The starting design is an antibody Fv modelled against an Lrp/AsnC family transcriptional regulator from a Candidatus Bathyarchaeota archaeon.

Starting design: VH: QVQLVESGGGVVQPGRSLRLSCAASGFTFSDYYMHWVRQAPGKGLEWVALIQLLSGRAYYSDSVKGRFTISRDNSKNTLYLQLKSLRPDDTAVYYCVGEPADIDSPLEYHWGQGTLVTVSS VL: DIQMTQSPSSLSASIGDRVTITCRASRHINDNLNWYQHKPGRAPKLLIYEASNLQAGVPSRFSGSGSGTDFTFTISSLQPEDFATYYCQQDKALPLAFGGGTKVDIK

Target: MVHAFILVKSAPGKDKAVEGEVSKVKGVKETHPVTGPYDLVAIVEVSELKEIGNLVREKIRVIDGVIETLTLICVSC

The two are predicted to dock like this:
């Protein structure tokens, strides 16, 4: 299993809606609102590394209100 | 062999509290998002709450937010719903529902048989 | 929040009839729509997931179609065991939402 943390930045006024959609993306185990330059952290677990890229591009970045994502691959989980 | 069994329902007066439990077996409980769904008499299904896997982060419908608390104990394979400040319109059958979180698992929601909560004078 | 509008609220049909039920989502939900059958005193049963995929063990007379905002559930030839209430449910976003249900009664 590959573990990753996807940092998500939301457009103004979209934080709750983005969290609600990201929380339903298959492979996302948990979501947490955070402080700092990003608004949400998604904890992701998938079978293969390439599935992270597909999940981010095809499932997260397409969500209305997502401005930016940053993918952090866990090297020791 | 997958089984979800709700308990803790009963008849209570408005303003009182109840705690519902759901015992899970036949699957890896900690790999499932857990939900409560209810059905009032003569009405449709209404989603109530969800609890996630790791931190126990919870989400609620507006109709119960601030009054109900969902929780889970993965070591006991048990889901809970604490119902506070009960109103007559909380009268319903409450179902425990499991949703697989693993991307490789078949999409299959597991449902319990429900427990009845009646809130009346 | 996403609202689900299901129609009709009830219908009467005979064994052998084709039954069609529709759901409309208040915004685009891709194919994130499930269909359930619910009989009194029983747990709801998932029939169709991701708009059109038949759950294992569900008879092929049940089908689903649609994407985006408009979805259709069909029973091709109604059987005695199909008299029940049917619900659509979106799982695109929290909070989850069900349609109001369609009660299918014997004519």
């Amino acid at each position: 299993m590959v573990h990753a943390f996807i940092l998500v930045k939301s457009a103004p006024g979209k934080d709750k809606a983005v969290e609600g959609e990201v929380s339903k993306v298959k492979g996302v185990k948990e979501t947490h609102p955070v402080t700092g330059p990003y608004d949400l952290v998604a904890i992701v677990e998938v079978s293969e590394l390439k599935e992270i890229g597909n999940l981010v591009r095809e499932k997260i970045r397409v969500i209305d209100g997502v401005i930016e994502t940053l993918t952090l691959i866990c090297v020791s989980c | 062999q997958v089984q979800l069994v709700e308990s803790g329902g009963g008849v209570v007066q408005p303003g009182r509290s109840l705690r519902l439990s759901c015992a899970a077996s036949g699957f890896t409980f900690s790999d499932y998002y857990m939900h409560w769904v209810r059905q009032a008499p003569g009405k449709g299904l209404e989603w109530v709450a969800l609890i996630q896997l790791l931190s126990g982060r919870a989400y609620y419908s507006d109709s119960v937010k601030g009054r109900f608390t969902i929780s889970r104990d993965n070591s006991k394979n048990t889901l809970y719903l604490q119902l506070k400040s009960l109103r007559p319109d909380d009268t319903a059958v409450y179902y425990c529902v499991g949703e697989p979180a693993d991307i490789d698992s078949p999409l299959e929601y597991h449902w319990g048989q429900g427990t009845l909560v009646t809130v009346s004078s | 929040d996403i609202q689900m509008t299901q129609s009709p609220s009830s219908l009467s049909a005979s064994i052998g009839d084709r039954v069609t039920i529709t759901c409309r989502a208040s915004r685009h939900i891709n194919d994130n729509l499930n269909w359930y059958q619910h009989k009194p005193g029983r747990a709801p049963k998932l029939l169709i997931y991701e708009a059109s995929n038949l759950q294992a063990g569900v008879p092929s007379r049940f089908s689903g179609s649609g994407s985006g905002t408009d979805f259709t559930f069909t029973i091709s030839s109604l059987q005695p065991e199909d008299f029940a209430t049917y619900y659509c449910q979106q799982d695109k976003a929290l909070p989850l939402a069900f349609g109001g249900g369609t009660k299918v009664d014997i004519k």

All structures and outcomes here are computed predictions, not measurements. Binder residues carry H: (heavy chain) or L: (light chain), target residues have no prefix, and numbering runs sequentially along each chain.

CDR-H2 lies along the target strand from K29 to P33, while H:Y33 hydrogen-bonds to the backbone of V28. CDR-H3 reaches K24 and the loop residues K26 and S47. CDR-L3 rests on the helix bearing G20, E21, S23 and K24. Each variant is compared with the baseline, the best design so far.

## Variant 1: L:L96T

Does L:L96T damage predicted binding to the target?

It does; binding suffers, and the change is dropped. In CDR-L3, L:L96 rests against K24. With threonine, the binder cannot be placed confidently, so new contacts are unknown. A shorter, more polar side chain probably covers the lysine's hydrocarbon stem less well.

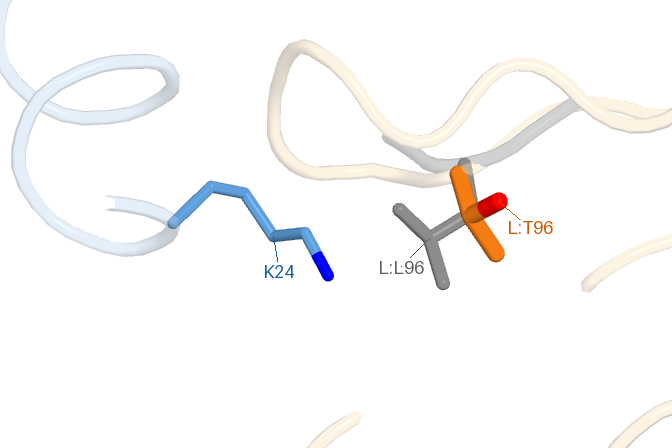
L:L96T beside target K24, with the old side chain gray, the new one orange and the target blue. In every panel, a dashed line is a polar contact in that particular model; a bond that most other predictions lack is treated as absent in the text.

## Variant 2: H:I103Y

What does H:I103Y do to the modelled interaction?

Nothing notable; the interaction holds, and the baseline stays. Isoleucine in CDR-H3 touches K26, whereas tyrosine reaches V46, E51 and L55. Hydrogen bonds also appear from H:Q52 to T31 and between the H:A101 and G27 backbones. The contacts do not explain why this brings no gain.

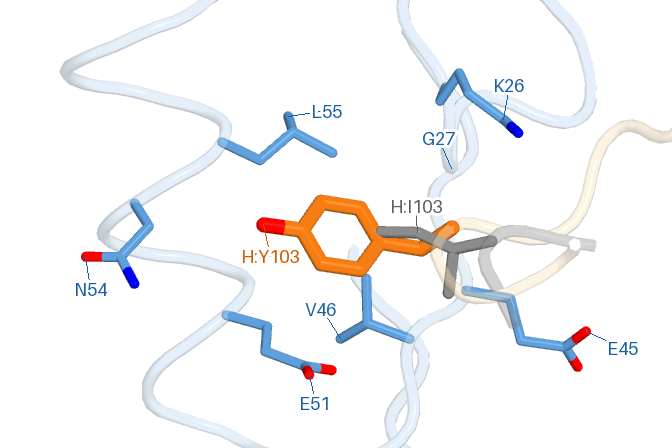
H:I103Y with target K26, V46, E51 and L55.

## Variant 3: L:L96F

Would L:L96F be expected to bind any differently from the baseline?

Yes, far more weakly, so leucine stays. The leucine contact with K24 gives way to an unreliable binding arrangement. The rigid ring may be too bulky; with threonine also failing, the site seems to require both leucine's size and its nonpolar character.

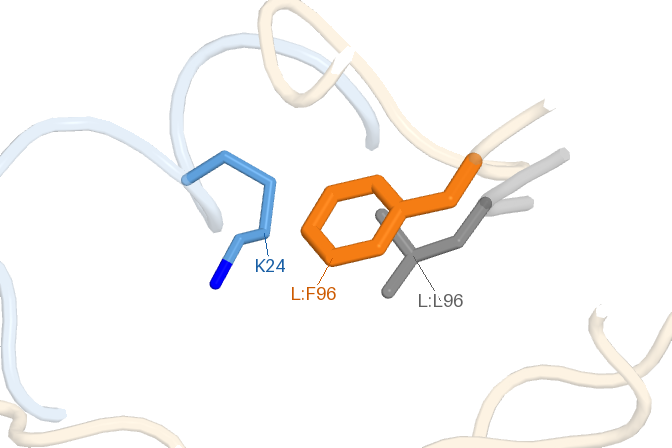
L:L96F beside target K24.

## Variant 4: H:Y109D

Will H:Y109D let the binder engage the target more strongly?

No, about as strongly by prediction, and the change is not kept. This CDR-H3 tyrosine only grazes K24. Aspartate could in principle pair with that lysine, but it makes no lasting target contact. H:Q52 gains a hydrogen bond to T31, without evident benefit.

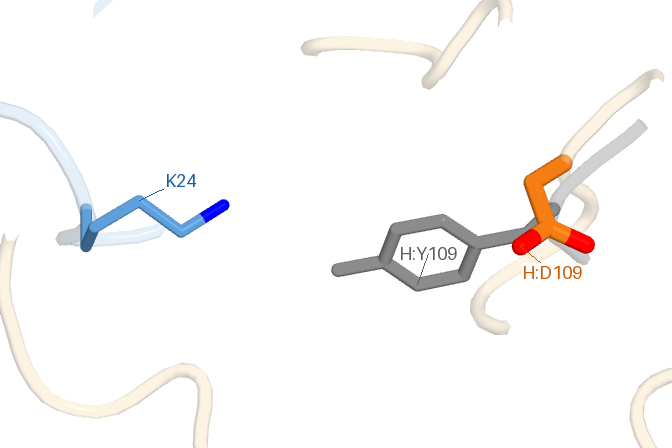
H:Y109D with target K24.

## Variant 5: H:Y33E

Does H:Y33E leave predicted binding unchanged?

No, binding goes down sharply, and tyrosine stays. From CDR-H1, it hydrogen-bonds to the V28 backbone, while the glutamate variant finds no dependable position on the target. A charged carboxylate cannot donate a hydrogen bond as tyrosine's hydroxyl can, which may contribute, along with loss of the ring.

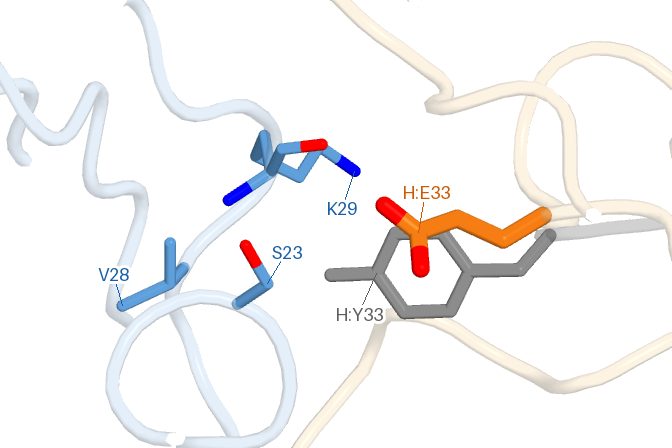
H:Y33E laid onto the baseline's pose, with target S23, V28 and K29.

## Variant 6: H:A101V

Does H:A101V harm binding in the model?

It doesn't; predicted binding improves greatly, and this becomes the baseline. Alanine in CDR-H3 hardly reaches G27, but with valine the two backbones form a hydrogen bond. H:Y33 also gains a bond to the S23 backbone, and H:Q52 to S23 and T31.

Valine's branching restricts its backbone and may steady the loop against the target. The G27 bond also appears in variant 2 without benefit, so it is unlikely to be the whole explanation.

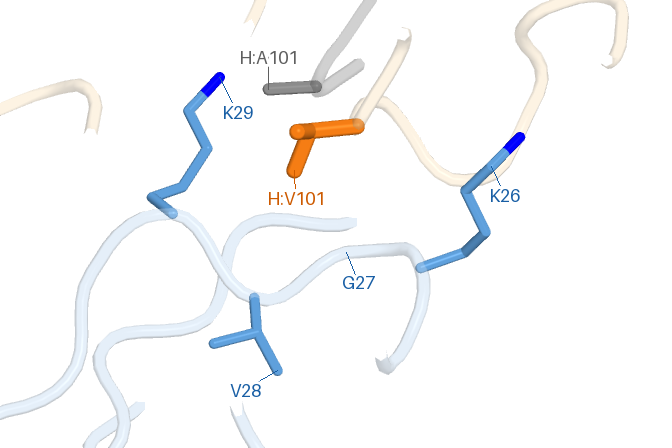
H:A101V beside target K26, G27, V28 and K29.

## Variant 7: L:A93N

What does L:A93N do to the predicted interaction?

It loosens it, and alanine stays. In CDR-L3, alanine sits against G20 and E21. Asparagine keeps that packing and adds hydrogen bonds to the A17 and E21 backbones, but the salt bridge from L:R27 to E21 disappears. The new bonds may not repay that loss and the cost of stripping water from the amide.

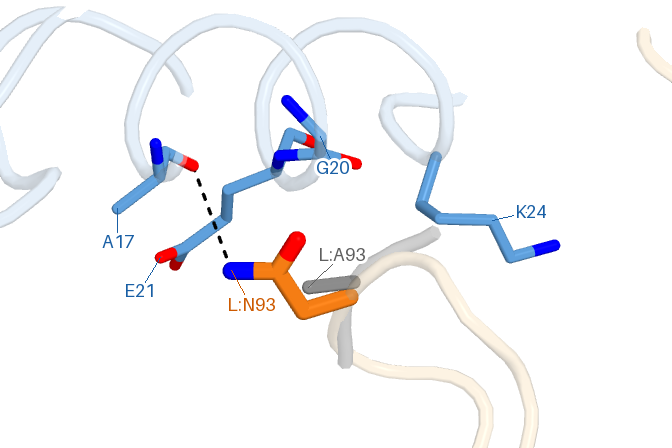
L:A93N with target A17, G20, E21 and K24.

## Variant 8: H:Y33I

Would H:Y33I leave the binder holding the target any differently?

Yes, it is predicted to bind much more weakly and is set aside. Tyrosine now bonds to the S23 and V28 backbones and leans on K29. With isoleucine, no trustworthy complex emerges. Hydrophobicity alone apparently cannot replace a ring that holds a hydroxyl out to the target's backbone.

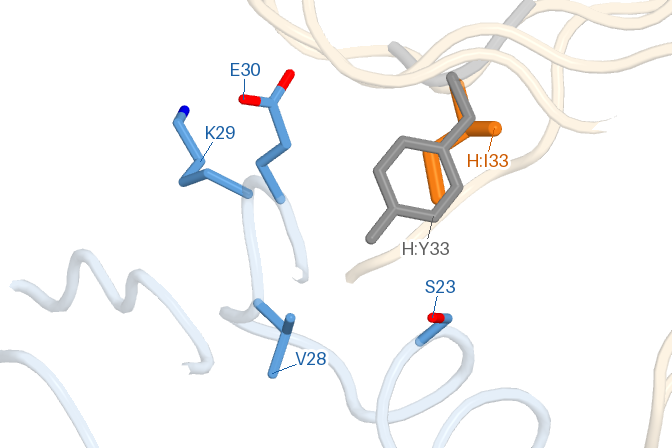
H:Y33I laid onto the baseline's pose, with target S23, V28, K29 and E30.

## Variant 9: H:L53Y, H:V101I, H:S105H, L:A93V

Will H:L53Y, H:V101I, H:S105H and L:A93V together let the binder engage more strongly?

No, less strongly in the model, so none is kept. H:Y53 retains leucine's K29 contacts and adds packing with E30. H:I101 keeps the G27 bond and also touches K29. H:H105 loses serine's faint contact with K26, and L:V93 meets G20 and E21 as alanine does.

Elsewhere, H:L54 loses K29 and I43, and H:R57 loses its backbone bond to E30. A disturbed CDR-H2 could explain the decline, but no single change can be blamed.

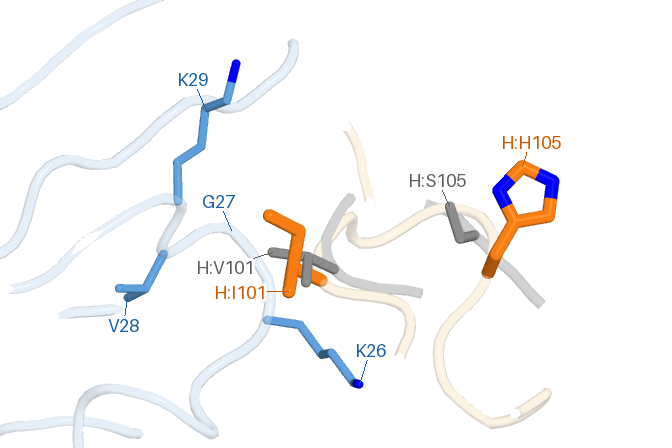
H:V101I and H:S105H with target K26, G27, V28 and K29.

## Variant 10: H:R57K

Does H:R57K leave computed binding unchanged?

Yes, essentially unchanged, and arginine stays. Lysine in CDR-H2 preserves the E19 salt bridge and the contacts with E30 and H32, but gives up those with P33 and the T31 backbone. Meanwhile, H:L107 meets K26. Positive charge near E19 seems to matter more than arginine's particular shape.

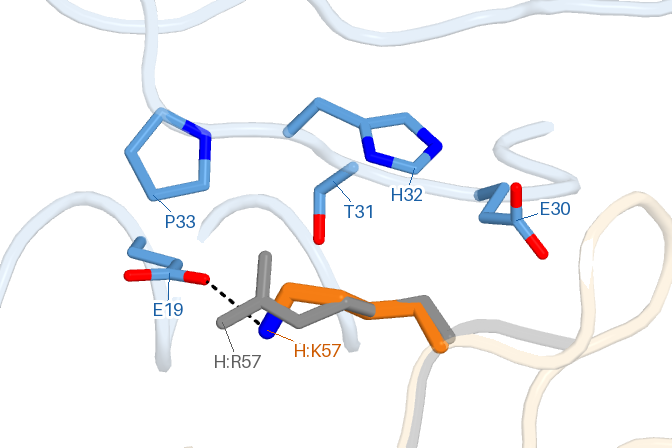
H:R57K with target E19 and E30 through P33.

## Variant 11: L:L94I

Is L:L94I expected to damage binding?

It isn't; predicted binding improves, and the change joins the baseline. Both residues make a backbone bond from CDR-L3 to G20 and lie against S23 and K24, but isoleucine also packs against G20. Branching nearer the backbone may suit the shallow surface that glycine leaves on the helix.

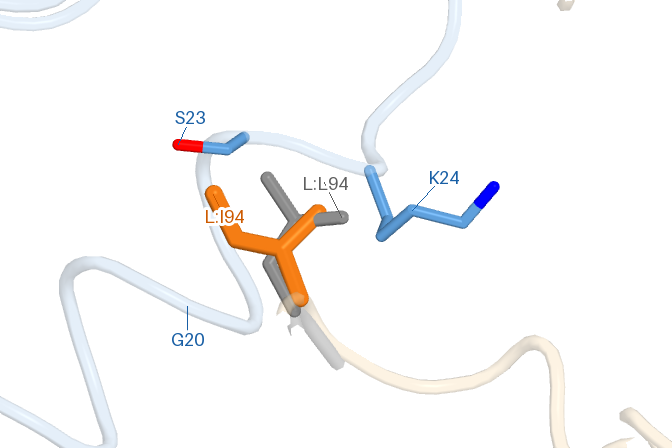
L:L94I with target G20, S23 and K24.

## Variant 12: H:L54R, H:P100N, H:I103Y, H:S105T

What do H:L54R, H:P100N, H:I103Y and H:S105T together do to the modelled interaction?

They tighten it, and all are carried forward. H:R54 trades leucine's packing with K29 and I43 for salt bridges to E30 and E45, a plausible match for this acidic patch. H:N100, like proline, only brushes K26. H:Y103 extends a V46 contact to K26, E51 and L55. H:T105 turns a marginal K26 contact into a backbone hydrogen bond, and H:D102 gains a similar bond.

The backbone bonds from H:54, H:S55 and H:R57 to E30 are lost. Credit belongs to the set: only H:I103Y has been tested alone, with little effect on an earlier baseline.

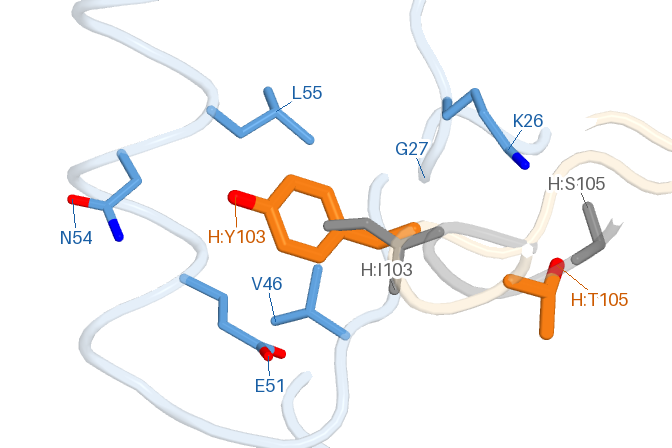
H:I103Y and H:S105T with target K26, V46, E51 and L55.

## Variant 13: L:A93L

Would L:A93L bind any differently from the baseline?

No, the prediction is essentially the same, and alanine stays. Leucine spreads the E21 contact to A17 and G20, while H:D104 loses its hydrogen bond to S47. These effects may offset each other, or the added packing may be worth little.

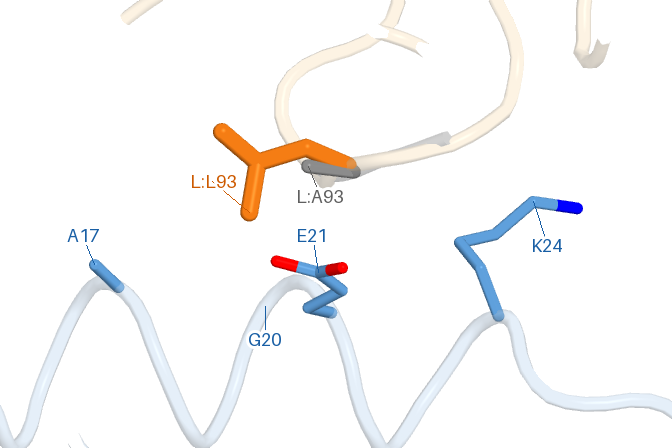
L:A93L with target A17, G20, E21 and K24.

## Variant 14: H:Y33D, H:Q52H, H:R57K, L:A93K

Will H:Y33D, H:Q52H, H:R57K and L:A93K let the binder engage the target more strongly?

No, far less strongly by prediction, and the baseline stands. The original residues contact S23, the V28 to T31 stretch, P33, E19 and E21, but the variant's placement is too uncertain to assign contacts. H:Y33D is a reasonable suspect, given the other replacements of that tyrosine, although this variant does not isolate it.

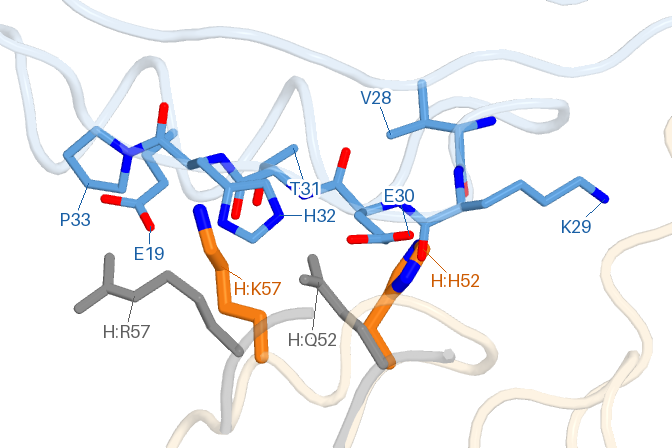
H:Q52H and H:R57K laid onto the baseline's pose, with target E19 and V28 through P33.

## Variant 15: H:Q52Y

Does H:Q52Y leave predicted binding unchanged?

No, binding falls steeply, and glutamine stays. Tyrosine in CDR-H2 still bonds to S23 and T31 and adds packing against both, but loses glutamine's bond to the T31 backbone. The salt bridge from H:R54 to E45 also goes. The ring may distort a close polar fit, outweighing new contacts from H:Y103 to G27 and H:Y109 to K24.

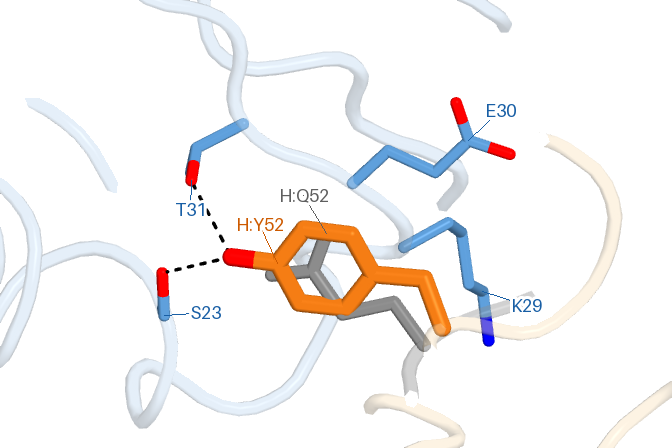
H:Q52Y with target S23, K29, E30 and T31.

## What this target wants

The best design is variant 12, predicted to bind far better than the start. It carries H:L54R, H:P100N, H:A101V, H:I103Y, H:S105T and L:L94I.

Final design: VH: QVQLVESGGGVVQPGRSLRLSCAASGFTFSDYYMHWVRQAPGKGLEWVALIQLRSGRAYYSDSVKGRFTISRDNSKNTLYLQLKSLRPDDTAVYYCVGENVDYDTPLEYHWGQGTLVTVSS VL: DIQMTQSPSSLSASIGDRVTITCRASRHINDNLNWYQHKPGRAPKLLIYEASNLQAGVPSRFSGSGSGTDFTFTISSLQPEDFATYYCQQDKAIPLAFGGGTKVDIK

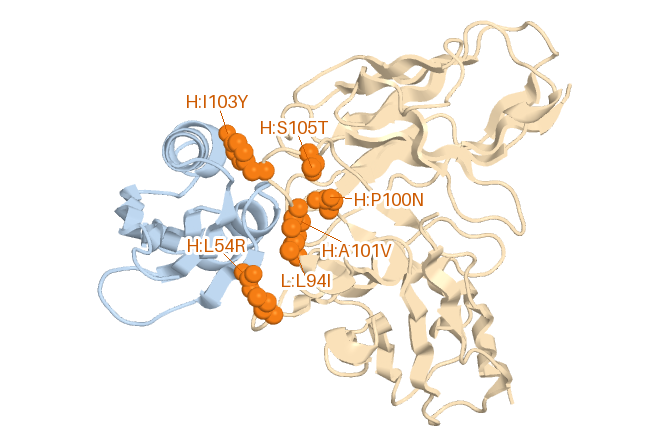
The final complex, with the target pale blue, the binder pale orange and side chains that differ from the start as orange spheres.

The predictions favor hydrogen bonds to the target's backbone: tyrosine at H:33 for S23 and V28, glutamine at H:52 for T31, and valine at H:101, whose backbone pairs with G27. Against the helix from G20 to K24, they favor aliphatic side chains, with isoleucine at L:94 and leucine at L:96.

Either arginine or lysine at H:57 suits E19. Arginine at H:54, facing E30 and E45, is favored as part of a set with the accompanying CDR-H3 changes. Alanine suffices at L:93.

The predictions argue against acidic or aliphatic replacements for H:Y33, tyrosine at H:52, threonine or phenylalanine at L:96, and asparagine at L:93. Added contacts alone are an unreliable guide, especially when existing hydrogen bonds or salt bridges are lost in exchange.